A tyrosine sits in an exposed loop of the target, a DUF4325 domain-containing protein from Streptococcus. That loop and the start of the following helix form most of the site, which a 91-residue minibinder meets mainly with its β-strands. All structures and outcomes here come from prediction rather than measurement, and real binding may differ.

Target sequence: MKEIKLTFKKTYISLAGNPEGKEIFKNQIKPYIQDEEKIKLIFPPEIENVASSFFQGLFEEELEKIGKKRVESKYTLVFENENLDYSIKEAID

Starting binder: MKTVTVNLANPSETFDLPNVKVTAKFNEFDDGDLEVYLILDFPDGRKDMKGDVILSPDETVEEAEIDGLTVIAILDPDSEDKDVTVEVAEN

The predicted pose of the binder on its target:
């Protein structure tokens, strides 16, 4: 399982916006997932909230490429902030 | 309170409130629904992104309270550029 720890400007505590999610995928995920493998995406502890449109942008390209069921199987979301608990299924629903 | 307009032609507007600099961002989804969200810049150097207000011809007015801000977004459904008037006030 490949682990990718996402990075944000250190003061961000919330994530929002479909274009912002697309940019994170393009810059921090897409270059590192060319081989098919299971991916763990790690959100750093300062992130306290993630809007659904951010997740939509984050996974849009993968959903178009391999479909919902394969994205659900491929990705595991991990939040270092223990108060967040989004499953991949919730993120892409 | 400040009021700005964002749309297809001008998808970003930056303005100052007494305690925060706000950038209103506009995005159109493939299905035609519209999104407005905020990027916040605080005097101490903190930045954050907040709020997601979704608008459509069926839901032309949306209101949200976001971290001490009241946001009202109003879509002009007849506007060719899909104008959204965004009012932001500190609580």
């Amino acid at each position: 399982m490949k682990e990718i720890k996402l990075t944000f400007k250190k003061t961000y505590i919330s994530l929002a916006g479909n274009p912002e999610g697309k940019e994170i995928f393009k810059n921090q995920i897409k270059p590192y997932i060319q081989d098919e493998e299971k991916i763990k995406l790690i959100f750093p502890p300062e992130i306290e909230n993630v809007a659904s449109s951010f997740f939509q942008g984050l996974f849009e390209e993968e959903l178009e490429k391999i479909g919902k069921k394969r994205v659900e199987s491929k990705y595991t979301l991990v939040f270092e902030n223990e108060n967040l608990d989004y499953s991949i299924k919730e993120a892409i629903d | 309170m400040k009021t700005v307009t964002v749309n297809l032609a001008n998808p970003s507007e930056t303005f100052d409130l007494p305690n925060v600099k706000v950038t209103a961002k506009f995005n159109e989804f493939d299905d035609g629904d519209l999104e407005v969200y905020l990027i916040l810049d605080f005097p101490d150097g903190r930045k954050d992104m907040k709020g997601d207000v979704i608008l459509s011809p069926d839901e032309t007015v949306e209101e949200a309270e976001i971290d001490g801000l009241t946001v009202i977004a109003i879509l002009d459904p007849d506007s060719e550029d899909k104008d959204v008037t965004v009012e932001v006030a500190e609580n």

Each step mutates the binder and compares the result with the reference, the best design so far. The starting binder is the first reference.

## Step 1: D48V

With D48V, computed binding goes down. The binder's Asp48, on strand 5, rests against the target's Ser14 and hydrogen-bonds to the backbone of Ile13 and Ser14. Valine cannot make such bonds, and its short, branched side chain may offer little in exchange. The variant has no reliable pose against which to check this, and it is dropped.

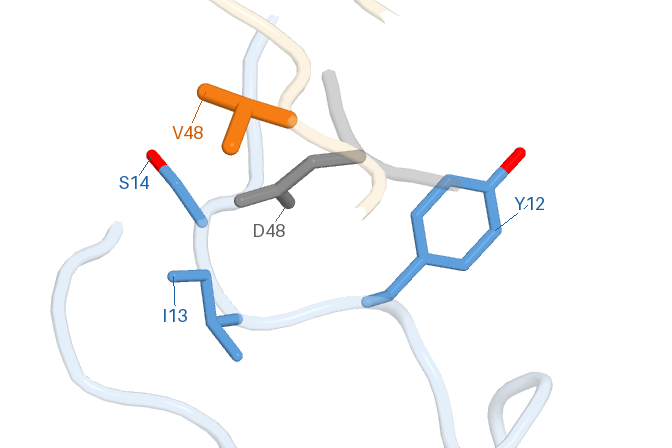
D48V near target Tyr12, Ile13 and Ser14, with the old side chain gray, the new one orange and target residues blue, as in all close-ups. Here and below, any dashes link polar atoms that lie close in one sampled model; a bond that most other predictions lack is treated as absent in the text.

## Step 2: K25L and R46K

The pair K25L and R46K ranks worse than the reference. In the binder, Lys25 on strand 3 only grazes the target's Glu20, while Arg46 on strand 5 lies against the target's Thr11. Leucine removes a positive charge near an acid, and lysine gives up arginine's broad, flat tip. Either could matter, and the variant's placement is too uncertain to tell which.

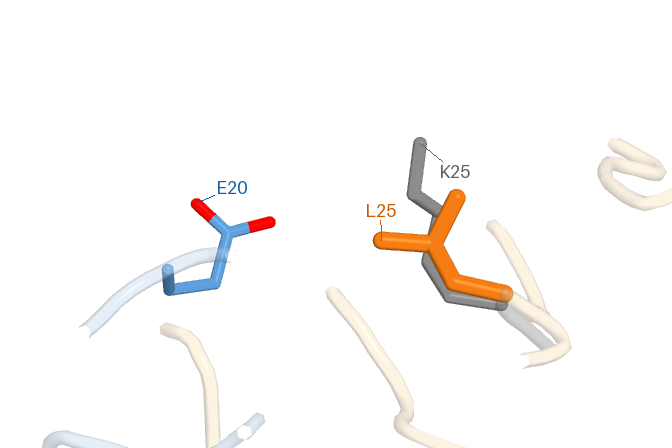
K25L beside target Glu20, with the variant laid onto the earlier design's pose.

## Step 3: K47A

K47A raises computed binding. The binder's Lys47, on strand 5, packs on the target's Tyr12 and makes a backbone hydrogen bond to Thr11, but it also brings its charge close to the target's Lys9. Alanine removes that pairing of like charges, packs on Lys10 and Tyr12, and bonds backbone to backbone with Ile13.

Nearby, the binder's Asp41 gains a salt bridge with the target's Lys10. The target's Ser14 loses its hydrogen bond with binder Lys50, but gains one with Asp48 and a backbone pairing with Met49. Relief of repulsion plausibly lets the strand settle against the loop. This design becomes the reference.

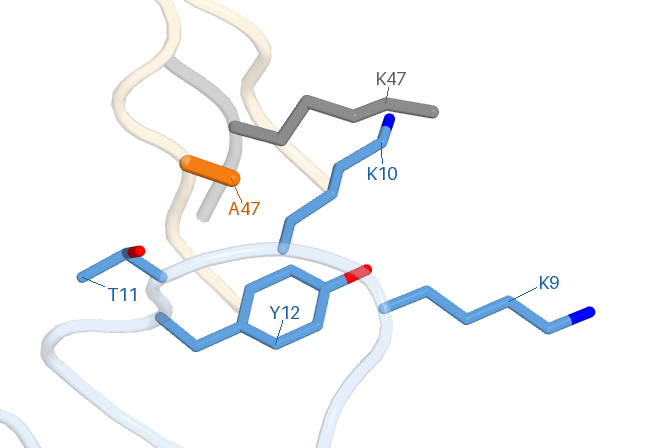
K47A with target Lys9, Lys10, Thr11 and Tyr12.

## Step 4: D48E and D52S

Computed binding falls when D48E and D52S are made together. The binder's Asp48 hydrogen-bonds to the target's Ser14, and its Asp52, in a loop, bonds to the target's Ser53 and the backbone of Gly17. Glutamate pushes one carboxylate farther out, while serine removes the other. No dependable pose emerges, and the loss cannot be assigned to either mutation.

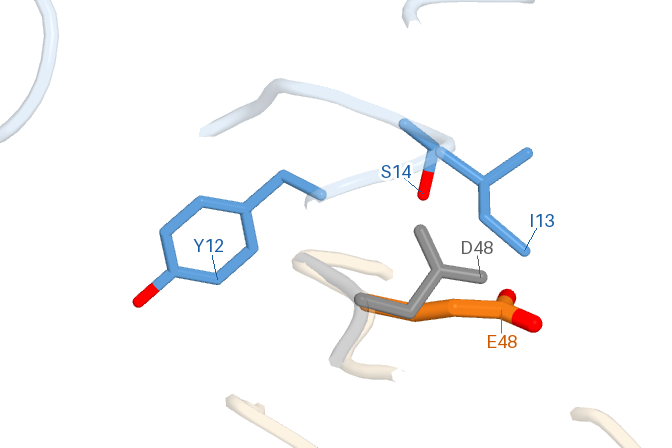
D48E near target Tyr12, Ile13 and Ser14.

## Step 5: M49Y

M49Y ranks worse. The binder's Met49, on strand 5, nestles among the target's Tyr12, Leu15, Ala16 and Glu20, with its backbone paired to Ser14. Methionine can bend to follow an irregular surface, whereas a rigid tyrosine ring may fit such a space poorly. Where the ring actually goes remains uncertain.

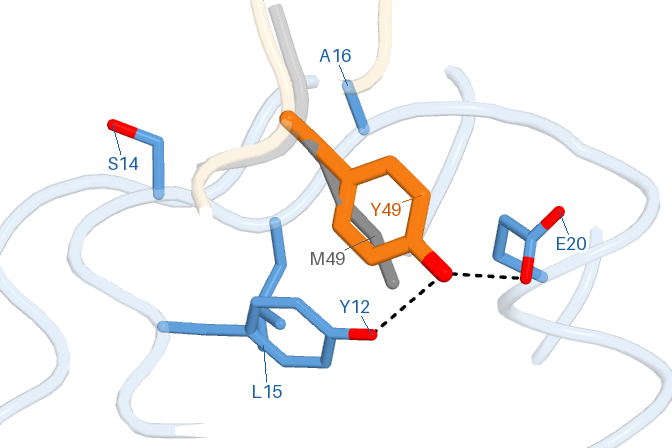
M49Y among target Tyr12, Ser14, Leu15, Ala16 and Glu20.

## Step 6: E35D and A47L

Combining E35D with A47L sends computed binding far down. The binder's Glu35, on strand 4, lies over the target's Gly17 and hydrogen-bonds to Ser53 and the backbone of Asn18. Aspartate may fall short of those partners. Leucine, meanwhile, adds bulk where binder Ala47 fits against the target's Lys10 and Tyr12. The variant cannot be placed with confidence, and either change could be responsible.

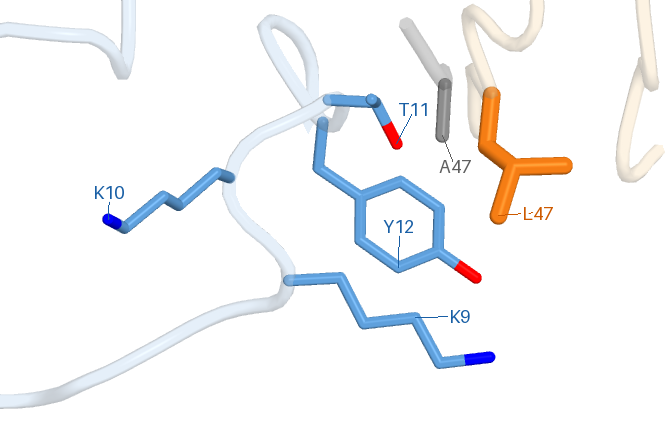
A47L with target Lys9, Lys10, Thr11 and Tyr12.

## Step 7: E35T

On its own, E35T ranks far worse and yields no trustworthy pose. Threonine can form hydrogen bonds, but it is short and uncharged. It probably cannot stretch across the target's Gly17 to the Asn18 backbone as the binder's Glu35 does. This single mutation shows that the position is sensitive in its own right.

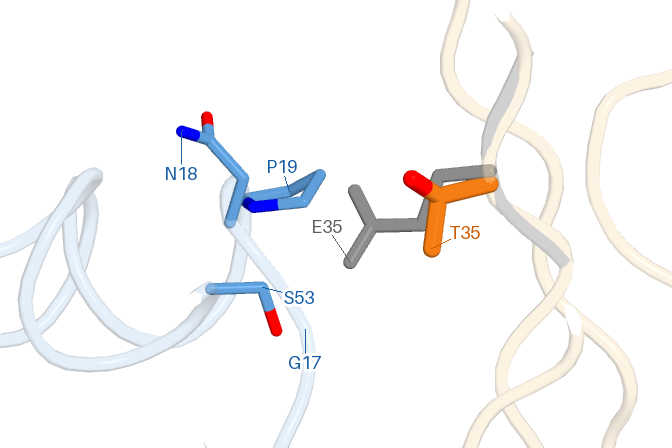
E35T, superposed on the earlier pose, near target Gly17, Asn18, Pro19 and Ser53.

## Step 8: M49A

M49A causes a steep drop in computed binding, and the binder's position becomes uncertain. Alanine keeps the backbone groups that pair with the target's Ser14, but removes most of the side chain that touches Tyr12, Leu15, Ala16 and Glu20. The likely lesson is that backbone pairing is not enough here and the space needs filling.

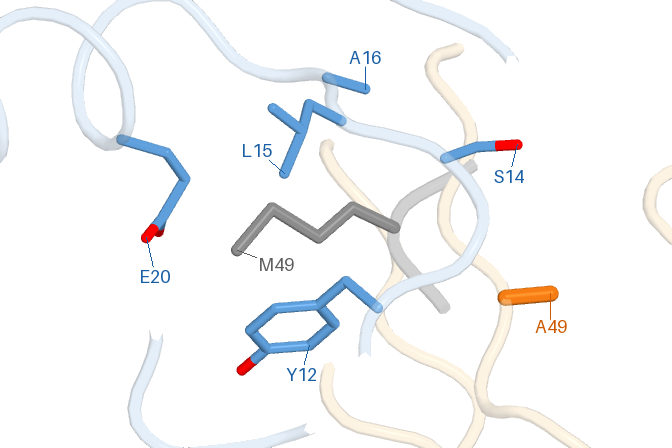
M49A, overlaid on the earlier pose, among target Tyr12, Ser14, Leu15, Ala16 and Glu20.

## Step 9: M49H

The M49H variant ranks far below the reference. Histidine supplies more volume than alanine, but as a stiff, polar ring. That seems a poor substitute for methionine against the target's Tyr12, Leu15 and Ala16, although no firm pose is available to confirm it.

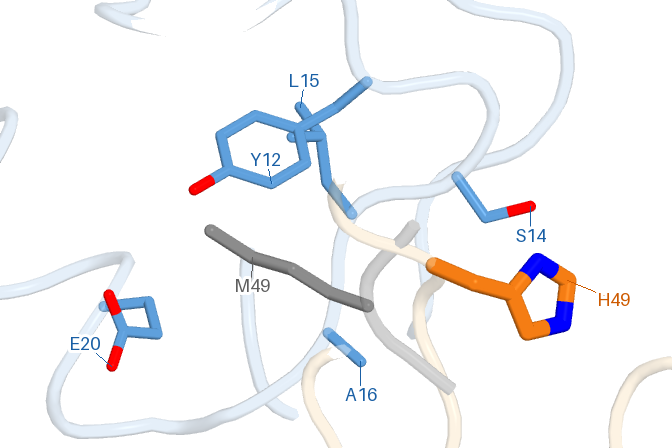
M49H in the earlier design's pose, with target Tyr12, Ser14, Leu15, Ala16 and Glu20.

## Step 10: D52E

D52E leaves computed binding about the same. The binder's Asp52 hydrogen-bonds to the target's Ser53 and the Gly17 backbone. The longer glutamate instead packs on the target's Ala51 and Ser53, bonding to Ser52 and to the backbone of both serines. One set of polar contacts appears to replace another of similar worth, so the reference keeps aspartate.

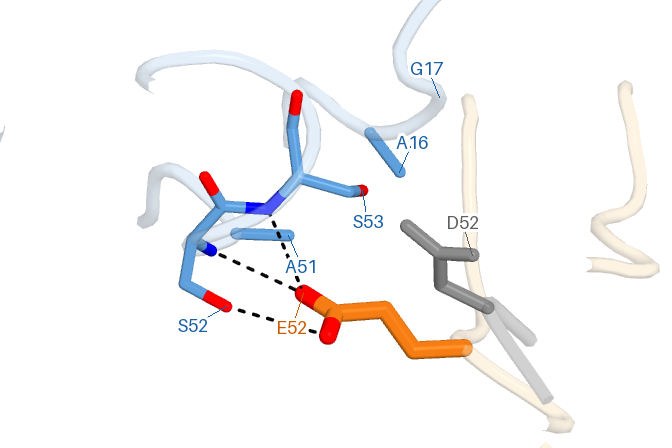
D52E near target Ala16, Gly17, Ala51, Ser52 and Ser53.

## Step 11: N27T and I39T

Together, N27T and I39T rank far worse. The binder's Asn27, on strand 3, leans on the target's Pro19, and its Ile39, on strand 4, just brushes Tyr12 and Glu20. Threonine changes the shape of the first and makes the second smaller and more polar. These modest contacts do not readily explain so large a loss, and the variant lacks a credible pose.

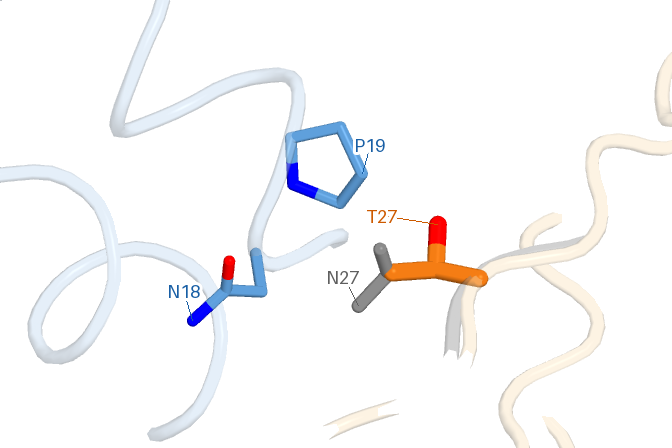
N27T, laid onto the earlier pose, beside target Asn18 and Pro19.

## Step 12: M49Q

Computed binding drops sharply with M49Q, which leaves the docking unresolved. Glutamine resembles methionine in length and flexibility, but ends in a polar amide. Burying that amide against the target's Tyr12, Leu15 and Ala16 would probably cost hydrogen bonds to water. Read with the tyrosine, alanine and histidine variants, this suggests that binder position 49 needs size, flexibility and nonpolar character together.

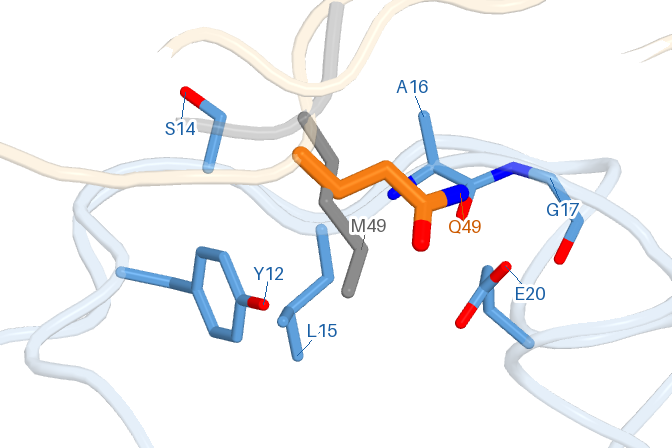
M49Q, superposed on the earlier pose, with target Tyr12, Ser14, Leu15, Ala16, Gly17 and Glu20.

## Step 13: D52Y

D52Y ranks much worse than the reference. Both aspartate and glutamate at this binder position find hydrogen-bond partners around the target's Ser53. Tyrosine replaces the carboxylate with a large ring that may suit this polar spot in neither size nor chemistry, and the prediction settles on no clear arrangement.

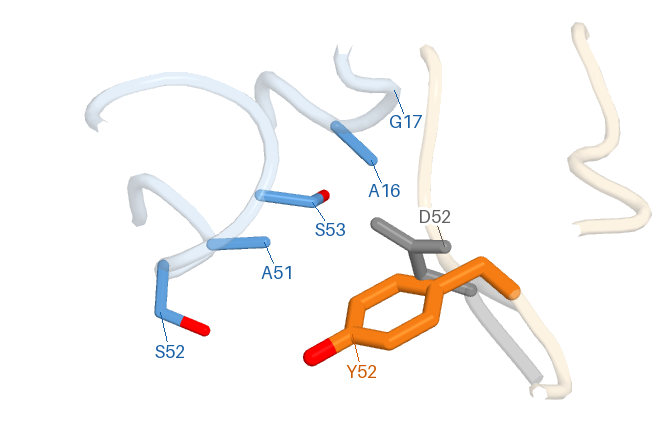
D52Y, overlaid on the earlier pose, near target Ala16, Gly17, Ala51, Ser52 and Ser53.

## Step 14: E35H

With E35H, computed binding goes down steeply, and the pose is unreliable. The binder's Glu35 reaches the target's Asn18 backbone at the start of a helix, where exposed amide groups generally welcome a negative charge. Histidine, like threonine, lacks that charge, and the aspartate variant had the charge with less reach. A long, acidic side chain seems the best match.

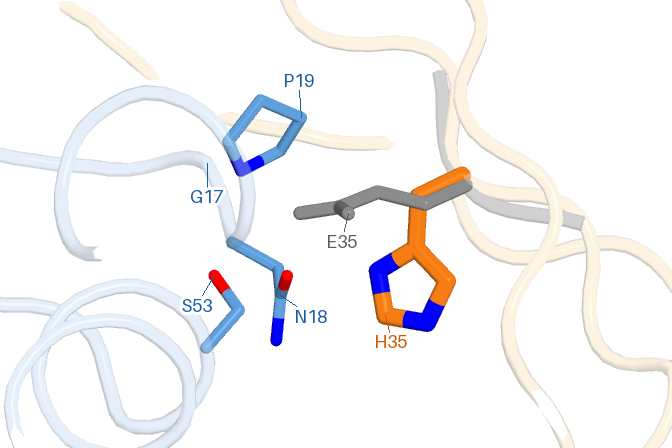
E35H in the earlier design's pose, near target Gly17, Asn18, Pro19 and Ser53.

## Step 15: D41S

D41S puts the design far lower in the ranking. The binder's Asp41, on strand 4, has formed a salt bridge with the target's Lys10 since K47A was adopted. Neutral serine cannot make that bridge, and the variant has no well-defined pose. The charge pair likely helps hold this end of the interface.

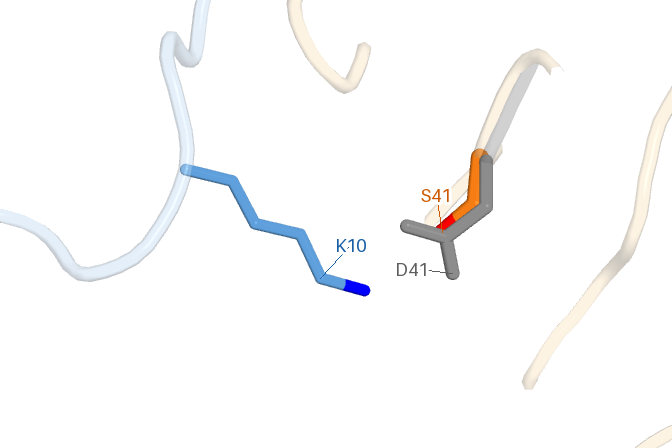
D41S, laid onto the earlier pose, beside target Lys10.

## Step 16: Y37K

A large fall in computed binding follows Y37K. The binder's Tyr37, on strand 4, covers the target's Gly17, Pro19 and Glu20 and hydrogen-bonds to Glu20. Lysine could in principle pair with that glutamate, but no convincing pose results. A thin, mobile chain probably cannot replace a flat ring over glycine and proline.

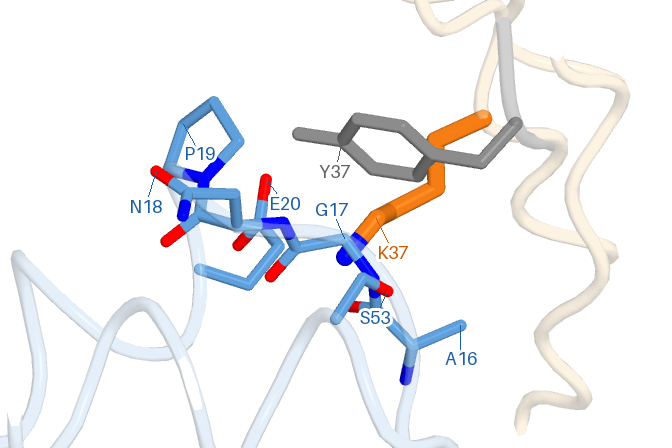
Y37K, superposed on the earlier pose, with target Ala16, Gly17, Asn18, Pro19, Glu20 and Ser53.

## Step 17: A24V and K50G

A24V and K50G together rank better. Binder position 24, on strand 3, has no steady contact with the target as either alanine or valine. On strand 5, Lys50 packs on the target's Ser14, whereas glycine only skims Ala16. The binder's Asp48 also stops packing on Ser14.

These contacts do not explain the gain. Valine generally suits β-strands, and removing the lysine may ease crowding, but neither mutation is tested alone. Both pass into the new reference.

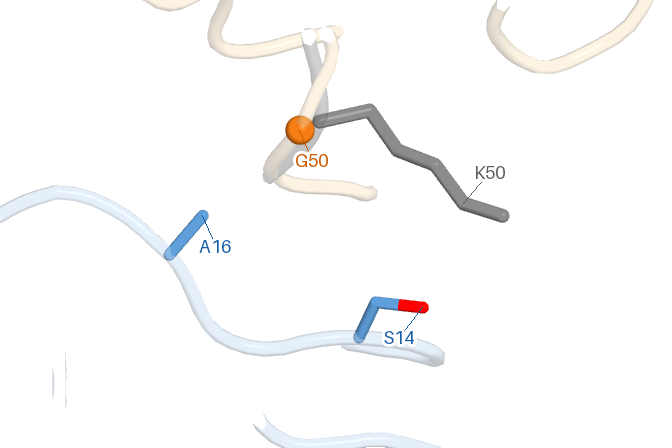
K50G near target Ser14 and Ala16.

## Step 18: D48M

D48M lifts computed binding by a large margin. The binder's Asp48 hydrogen-bonds to the target's Ser14, while methionine gives up that bonding and packs on Ile13. Next door, binder Met49 gains a backbone hydrogen bond to Ser14, although Glu35 loses its bond to the target's Ser53.

Covering a nonpolar isoleucine appears to be worth more than the aspartate's polar contacts. Valine is nonpolar too, yet ranked worse in step 1. Methionine's longer, unbranched chain may account for the difference, but the neighbors at binder positions 47 and 50 have also changed since then. The D48M variant is now the reference.

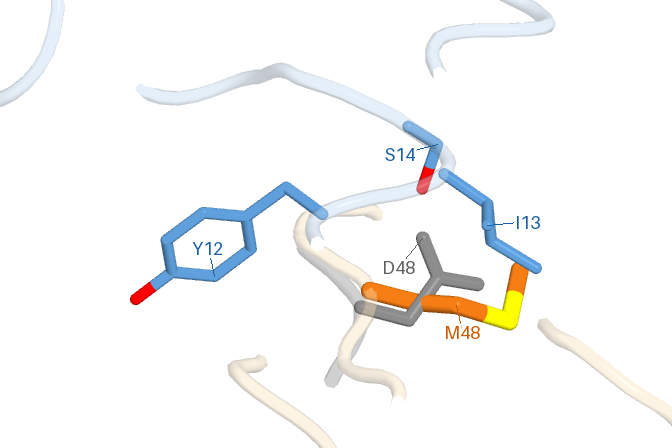
D48M with target Tyr12, Ile13 and Ser14.

## Step 19: Y37S

Y37S ranks far worse. Where the binder's Tyr37 spreads over the target's Gly17, Pro19 and Glu20 and bonds to Glu20, serine hardly reaches Glu20 at all. Binder Glu35 also stops packing on Gly17. Binder Lys25 gains a salt bridge with Glu20 and Arg46 packs on Ile13, but these do not make up the loss. As with lysine, the missing ring is the likely cause, and the reference keeps tyrosine.

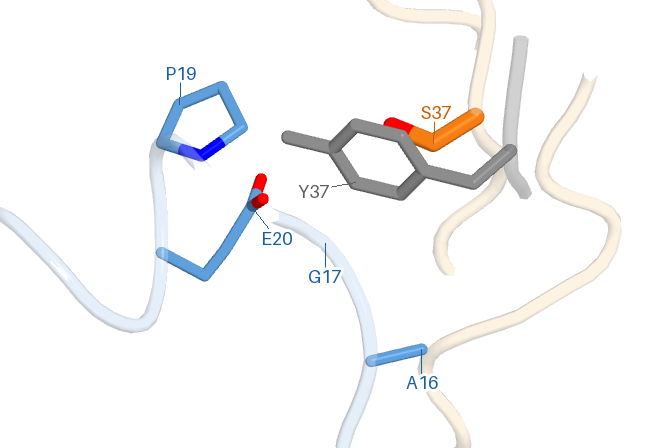
Y37S near target Ala16, Gly17, Pro19 and Glu20.

## The final design and what the target wants

The best design is the one from step 18, carrying A24V, K47A, D48M and K50G. It ranks far better than the starting binder, and its interface is predicted with confidence.

Final binder: MKTVTVNLANPSETFDLPNVKVTVKFNEFDDGDLEVYLILDFPDGRAMMGGDVILSPDETVEEAEIDGLTVIAILDPDSEDKDVTVEVAEN

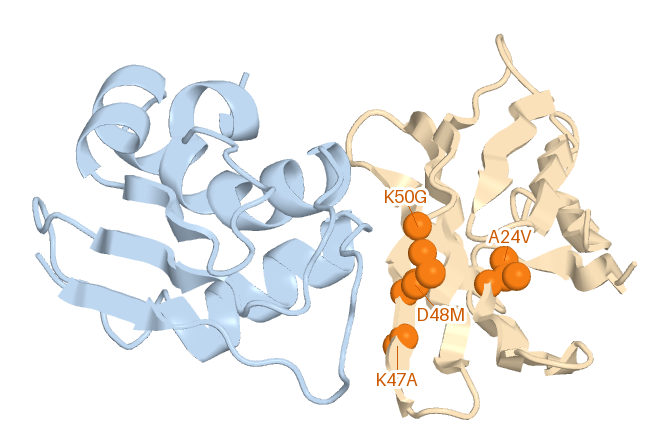
The final complex, with the target pale blue, the binder pale orange and the side chains that differ from the start as orange spheres.

The predictions favor a binder strand that pairs its backbone with the target's loop from Thr11 to Ser14. Along that strand they prefer small, neutral alanine at position 47, methionine at 48 to cover the target's Ile13, and methionine at 49 to fit among Tyr12, Leu15, Ala16 and Glu20. Val24 and Gly50 are supported only as a pair.

Around this core, the favored binder lays Tyr37 over the target's Gly17, Pro19 and Glu20, extends Glu35 to the Asn18 backbone, and pairs Asp41 with Lys10. Binder position 52 takes either acid near the target's Ser53, while Asn27 and Phe29 rest on the target's Pro19 and Asn18, respectively.

The predictions argue against a positive charge at binder position 47, near the target's Lys9, and against tiny, polar or ring-shaped replacements at 49. They also disfavor losing the ring at 37, removing the acid at 35 or 41, and putting a bulky aromatic residue at 52.